Interviewer: The target is the helicase ATP-binding domain of the ATP-dependent RNA helicase fal1 from Aspergillus oryzae.

Target sequence: IVQICKGRDTIAQAQSGTGKTATFSISILQVIDTVVRESQALVLSPTRELATQIQSVIMALGDYMNVQCHACIGGTNIGEDIRKLDYGQHVVSGTPGRVADMIRRRHLRTRHIKMLVLDEADELLNRGFREQIYDVYRYLPPATQVVVVSATLPYDVLDMTTKFMTDPVRV

Starting minibinder: MTKEEIRKEFKEVMKDYKKLEEYLQQNEDLYDKFISYVAEFAEAPNEEEKMKAISLLKEQLKIAKEEQ

The predicted pose of the binder on its target:
Amino acid sequence: IVQICKGRDTIAQAQSGTGKTATFSISILQVIDTVVRESQALVLSPTRELATQIQSVIMALGDYMNVQCHACIGGTNIGEDIRKLDYGQHVVSGTPGRVADMIRRRHLRTRHIKMLVLDEADELLNRGFREQIYDVYRYLPPATQVVVVSATLPYDVLDMTTKFMTDPVRV
Amino acid sequence: MTKEEIRKEFKEVMKDYKKLEEYLQQNEDLYDKFISYVAEFAEAPNEEEKMKAISLLKEQLKIAKEEQ
Repeated sequence: IVQICKGRDTIAQAQSGTGKTATFSISILQVIDTVVRESQALVLSPTRELATQIQSVIMALGDYMNVQCHACIGGTNIGEDIRKLDYGQHVVSGTPGRVADMIRRRHLRTRHIKMLVLDEADELLNRGFREQIYDVYRYLPPATQVVVVSATLPYDVLDMTTKFMTDPVRV
Repeated sequence: MTKEEIRKEFKEVMKDYKKLEEYLQQNEDLYDKFISYVAEFAEAPNEEEKMKAISLLKEQLKIAKEEQ
């Protein structure tokens, strides 16, 4: 099962069903300050279904730690995303386009973001999300820990990591 | 068990995990079991099954404490 090193940008090669979601969920929960009701971790996923599954896992764990999580996904009622983000969420899971849109509209505030997870990064790039991921990344604090999780590490995934990561640990 | 009791116990698990994380990550067998039981906790349908998962989580943490 893949591991995420505390405080280190991480490239994790992991296939579906190998405990990857539990792994990065635990890492996310460890960095959350529940008193700060603003987004502190972002997870970007290639599909609405995966983003919702990630939200479900994080909420199942986070409910027992007073952590709030919302899934911002395309093709759904944007008013609900706005309402949840304006209320304040500790963790946001979503597809790149909807997340970037919420940042641009200033409903998702990025100043307290400590961690960005790119889940299924090979699929994210296969679906053409590279520019939207960059749009999200450029709003994040410089010290944000970046975690890339991918079943495969083709050149385009590795090239992206050179732009977003500093001295990453490859696991 | 009540939801509040489960919350207290899971917070304690996570607090201990934070202290033991590096050792667990060096011991692949303990780490894999711990993560698997986190997944079981997340997927558990009721409070009884969640407490069973917590007991397993605590067992891995106890082993790690004793070996550290």

Every structure and binding outcome here comes from computation rather than measurement.

The first trial puts K3Q+M14I+Y31K into the binder. What happens?

Designer: It underperforms the starting baseline in silico by a wide margin, and no reliable pose emerges. Originally, binder K3 forms a salt bridge with target D63, M14 packs against target I26 and M65, and Y31 covers target I1 and Q3. Losing a charge, a flexible hydrophobe and an aromatic ring could each contribute.

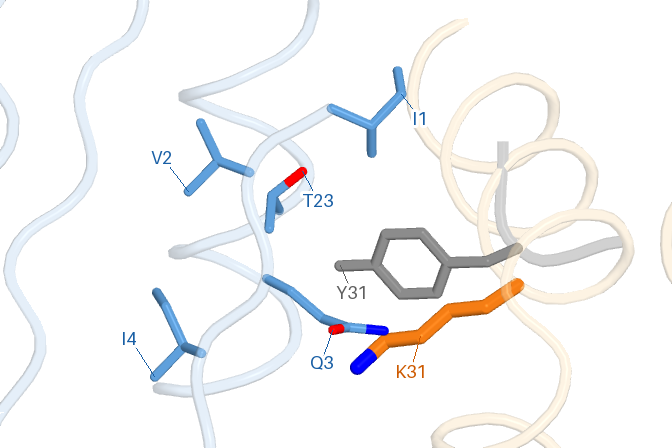
Binder Y31K beside target I1, V2 and Q3, with the old side chain gray, the new one orange and target residues blue. Here and below, any dashes link polar atoms that lie close in one sampled model; the text counts only contacts that most of the models share.

Interviewer: How does K3Q+Q25M+Y31H+V38F fare?

Designer: This set underperforms in silico. Neutral glutamine gives up the salt bridge to target D63. Binder M25 rests on target C5, abandoning the hydrogen bonds to Q3 and I4. Binder H31 hydrogen-bonds to target Q3 but releases I1 and V2, while F38 keeps target I26 and loses L61. The blame could lie anywhere among these.

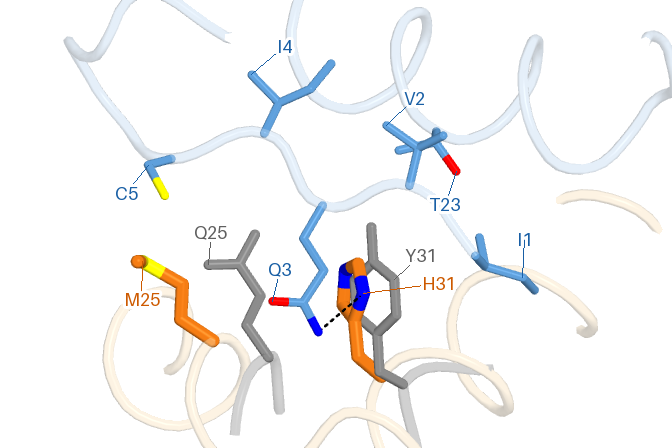
Binder Y31H and Q25M near target I1 through C5.

Interviewer: And K3F+E21D+Y31M+K50D?

Designer: It falls far below the baseline in silico, without a dependable pose. The replaced side chains pair with target D63, hydrogen-bond to Q30, and pack on I1, Q3 and Y64. Removing lysines and adding an aspartate may suit the region around acidic target D63 poorly.

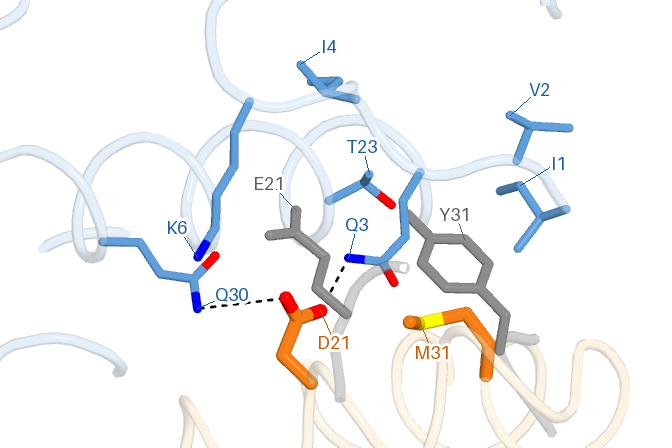
Binder Y31M and E21D with target I1, Q3, K6 and Q30.

Interviewer: What about A39V alone?

Designer: That outperforms in silico and becomes the baseline. On the binder's second helix, alanine grazes target A22, and valine also brushes T18. Target Q30 now packs against binder K18 instead of Y17, and binder D32 loses its hydrogen bond to target I1. Valine may fill the edge better, though such light contacts hardly explain the gain.

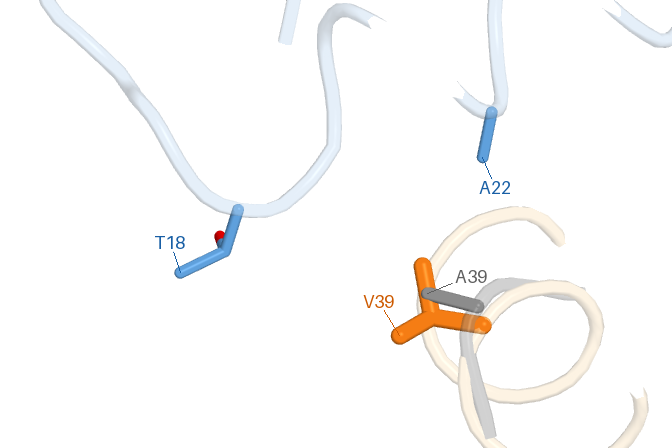
Binder A39V beside target T18 and A22.

Interviewer: Next comes Y17F+K18R+Q25E+Y31E.

Designer: In silico, it underperforms badly. Binder R18 gains a hydrogen bond to the backbone of target Q30, but F17 only skims I26. Binder E25 and E31 lose their predecessors' hydrogen bonds to the target's opening loop, and D32 and I35 leave target I1. Extra carboxylates probably fit that largely nonpolar stretch poorly.

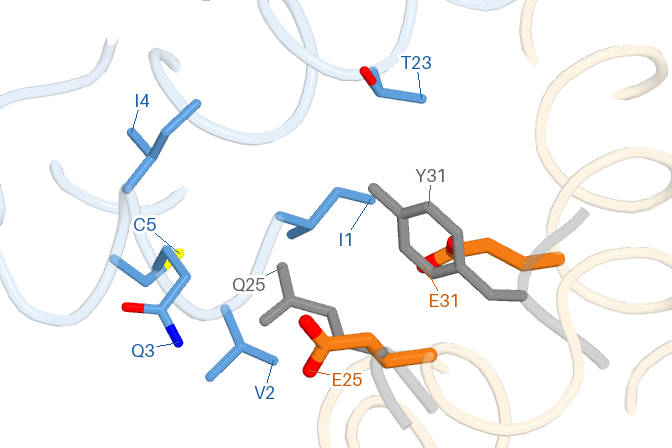
Binder Q25E and Y31E against target I1 through C5.

Interviewer: What does Q25S+D32T+I35L+F41M do?

Designer: It underperforms heavily in silico, and its placement is uncertain. In the baseline, binder Q25 hydrogen-bonds to target Q3 and I4, D32 and I35 pack on target I1, and F41 lies against target L61 and Y64. Both ends of the interface change together, so no single swap can be blamed.

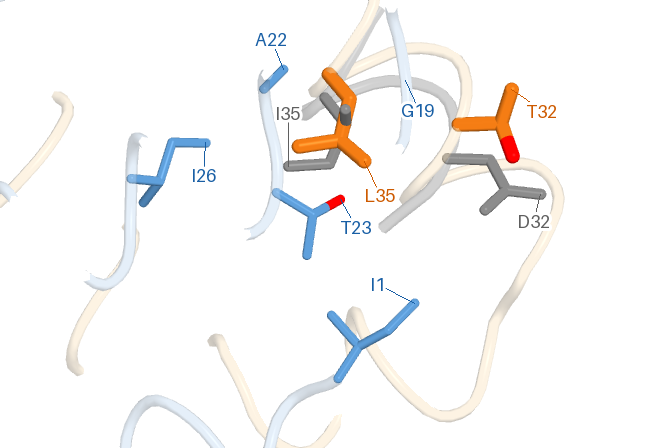
Binder I35L and D32T near target I1, G19 and A22.

Interviewer: And E21V by itself?

Designer: The result is far below the baseline in silico. Binder E21, on the first helix, now only brushes target I4 and K6, whereas valine packs on C5. Meanwhile binder Q25 shifts to target V2, losing its hydrogen bonds to Q3 and I4. The short, branched hydrophobe seems to disturb its neighbor's hold on the loop.

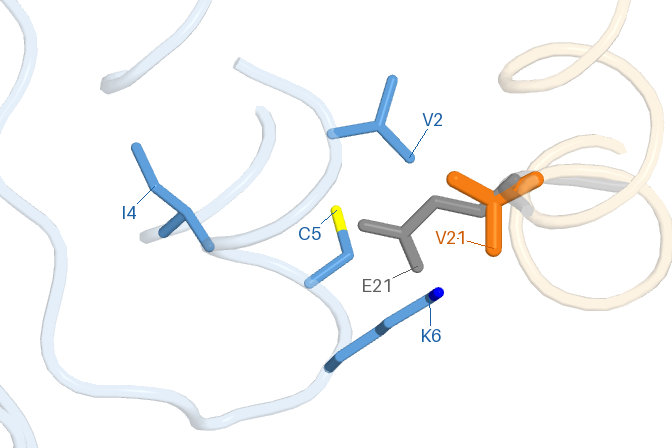
Binder E21V beside target I4, C5 and K6.

Interviewer: How about K3R+E21R+A42V+I54V?

Designer: This combination outperforms in silico and is carried forward. Binder R21 hydrogen-bonds to target S27 and the I4 backbone while packing along K6, which suits a long side chain with a donor tip. Binder R3 keeps the salt bridge to target D63 and adds a hydrogen bond to Y64. Binder V42 extends alanine's contact with target L61 to V57 and A60, while V54 has no lasting target contact. The credit cannot be divided.

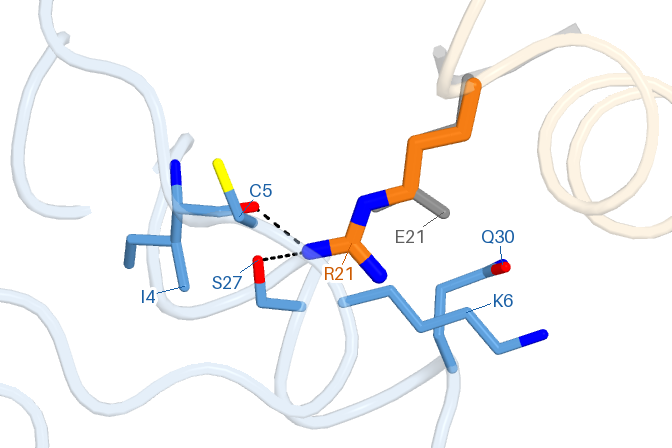
Binder E21R among target I4, K6 and S27.

Interviewer: What follows from R3H?

Designer: It performs about level in silico, so the baseline keeps arginine. Histidine trades the salt bridge to target D63 for a hydrogen bond, and still packs on Y64 without hydrogen-bonding to it. Binder K11 regains contact with target M65. A salt bridge here appears dispensable.

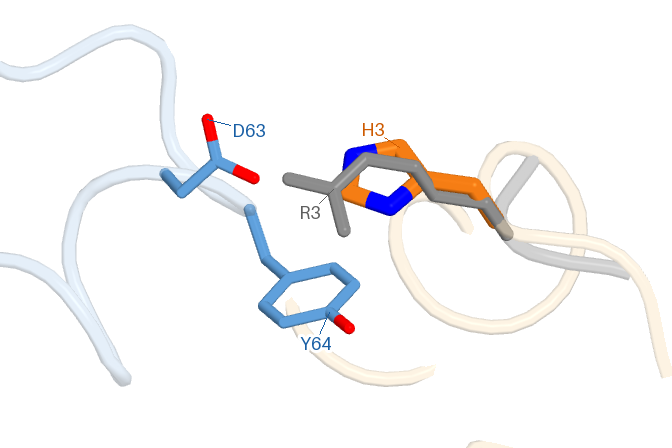
Binder R3H beside target D63 and Y64.

Interviewer: And I6V+S55A+L57M?

Designer: These swaps outperform in silico, giving a new baseline. Binder V6 packs on target Y64 as isoleucine does, and positions 55 and 57, on the third helix, have no stable target contact before or after. Binder E47 now packs on and hydrogen-bonds to target Y64, and K11 meets M65, although binder E43 loses its hydrogen bond to target T18. The helices may settle differently, but no swap is isolated.

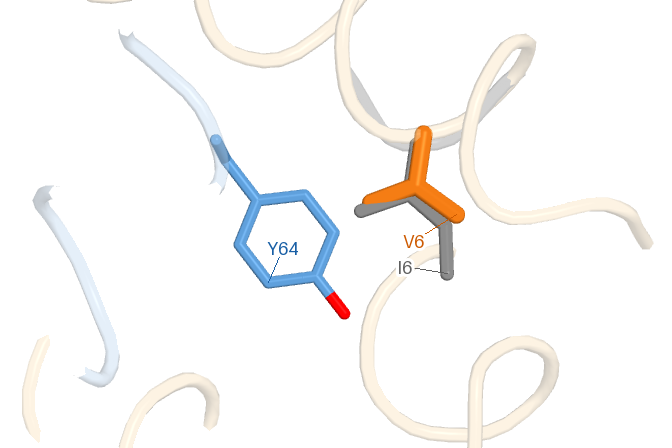
Binder I6V against target Y64.

Interviewer: What happens with R3Y+R7K+R21K+Y31F?

Designer: It underperforms the baseline in silico. Binder R3 now only packs on target Y64, and tyrosine adds hydrogen bonds to D63. However, binder K7 loses its hydrogen bond to the target D63 backbone, K21 those to I4 and S27, and F31 the one to V2. Binder E47 also leaves target Y64. Arginine's branched donor group and tyrosine's hydroxyl probably do work that these similar residues cannot.

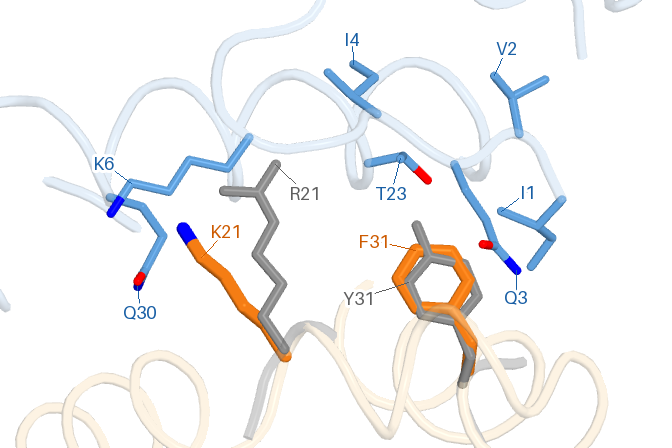
Binder Y31F and R21K near target V2, Q3, I4 and K6.

Interviewer: And R7K+F10P+D32S?

Designer: It underperforms severely in silico and yields no trustworthy pose. In the baseline, binder R7 hydrogen-bonds to target D63 and N66, D32 holds target I1, and F10 nestles against target L61, Y64 and M65. Proline is a natural suspect, since it removes that ring and tends to break helices.

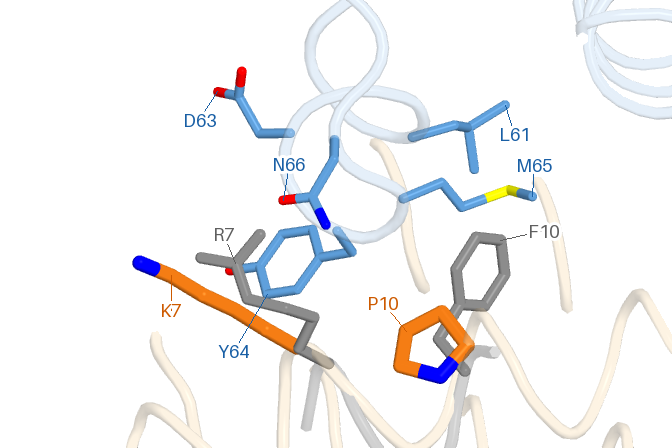
Binder R7K and F10P, overlaid on the baseline pose, with target L61, D63, Y64 and M65.

Interviewer: How does V6I+R7L+R21Q+V42I compare?

Designer: It trails far behind in silico. Binder I6 still packs on target Y64, and I42 even adds target A22. But binder L7 cannot make arginine's hydrogen bonds to target D63 and N66, Q21 merely grazes target I4 and K6, and binder E47 leaves Y64. Added packing apparently fails to make up for lost polar contacts.

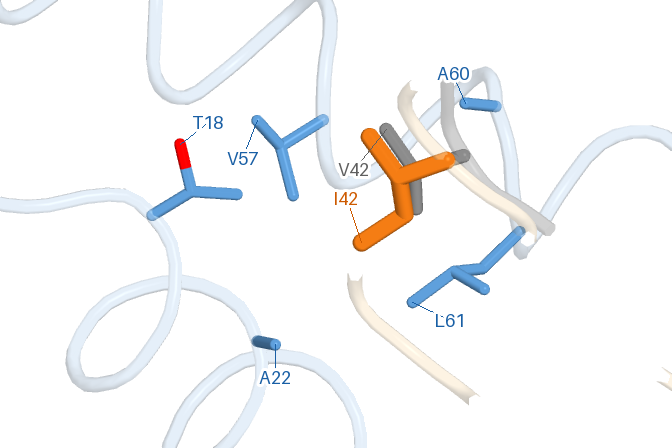
Binder V42I among target A22, V57, A60 and L61.

Interviewer: What about R7K+Y31F+V42A+E47P?

Designer: This one underperforms sharply in silico. Binder K7 and F31 lose the hydrogen bonds to the backbones of target D63 and V2, respectively. Binder A42 retains only target L61, and P47 gives up Y64. The cost may be cumulative, spread across the interface.

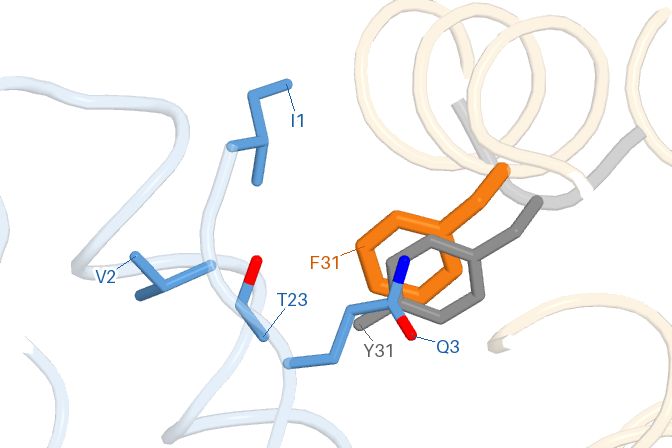
Binder Y31F beside target I1, V2, Q3 and T23.

Interviewer: And V6T+F10Y+M14A+F41Y?

Designer: In silico it underperforms greatly, with no credible placement. Binder V6, F10 and F41 all pack around target Y64 in the baseline, and their replacements bring hydroxyls that may be costly to bury. Alanine also lacks the reach of binder M14 across target I26, L29, Q30 and M65.

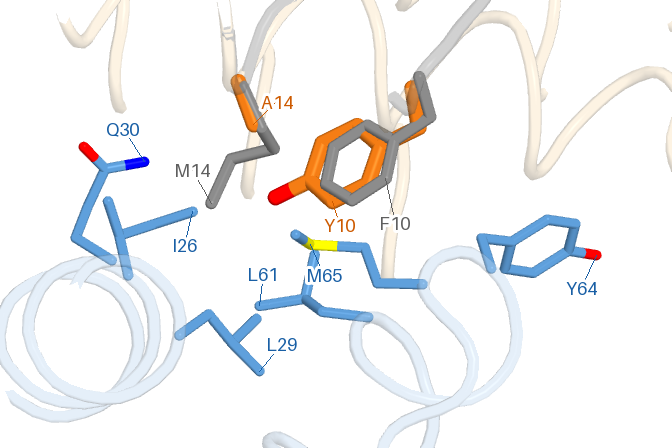
Binder M14A and F10Y, overlaid on the baseline pose, with target I26, L29, L61 and M65.

Interviewer: What comes of K18H+I35L+K50L?

Designer: A large drop in silico, and the pose is unresolved. In the baseline, binder K18 packs on target Q30, I35 on target I1, and K50 on target Y64. I35L appears in both this and an earlier underperforming set, but never alone, and the contacts leave the cause open.

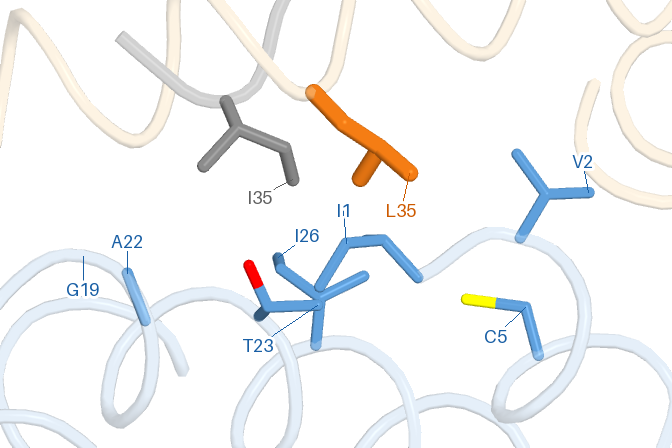
Binder I35L near target I1, A22, T23 and I26.

Interviewer: And F10W+R21Q+F41S+E47A?

Designer: It also underperforms by a long way in silico, with no convincing pose. Tryptophan may crowd target L61, Y64 and M65, while serine removes the ring of binder F41 from that patch. The hydrogen bonds from binder R21 to target I4 and S27, and from E47 to target Y64, are put at risk too.

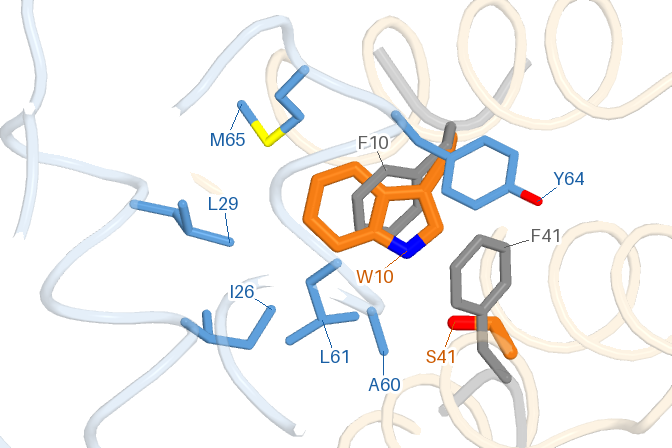
Binder F10W and F41S, overlaid on the baseline pose, with target L61, Y64 and M65.

Interviewer: Which design comes out best overall?

Designer: The baseline carrying K3R+I6V+E21R+A39V+A42V+I54V+S55A+L57M. It far outperforms the start in silico, and its interface is predicted with confidence.

Final sequence: MTREEVRKEFKEVMKDYKKLREYLQQNEDLYDKFISYVVEFVEAPNEEEKMKAVALMKEQLKIAKEEQ

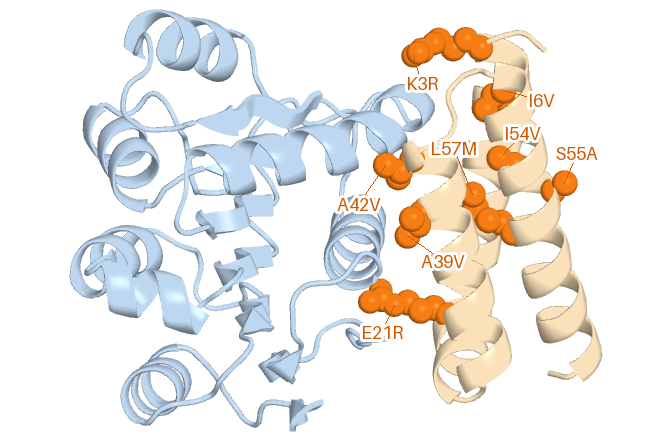
The final complex, with the target pale blue, the binder pale orange and side chains that differ from the start as orange spheres.

Interviewer: So what does this target want from a binder?

Designer: The predictions favor a hydrophobic center with hydrogen bonds on either side. Binder F10, M14, V38 and F41 cover the patch formed by target I26, L61, Y64 and M65. Valine suits binder position 42, against target V57, A60 and L61, and position 39, beside target T18.

At the target's opening loop, they favor side chains that reach its backbone: binder R21 to target I4, Q25 to target Q3 and I4, and Y31 to target V2, with D32 and I35 against target I1. At the other end, binder R7 hydrogen-bonds to target D63 and N66, while V6, E47 and K50 surround target Y64. Binder position 3 accepts arginine or histidine.

The predictions disfavor valine at binder position 21, and sets of swaps that replace R7, Q25 or Y31, put proline in a helix, or alter the central phenylalanines. Most of that evidence comes from combined swaps, so the overall pattern is firmer than any single residue's role.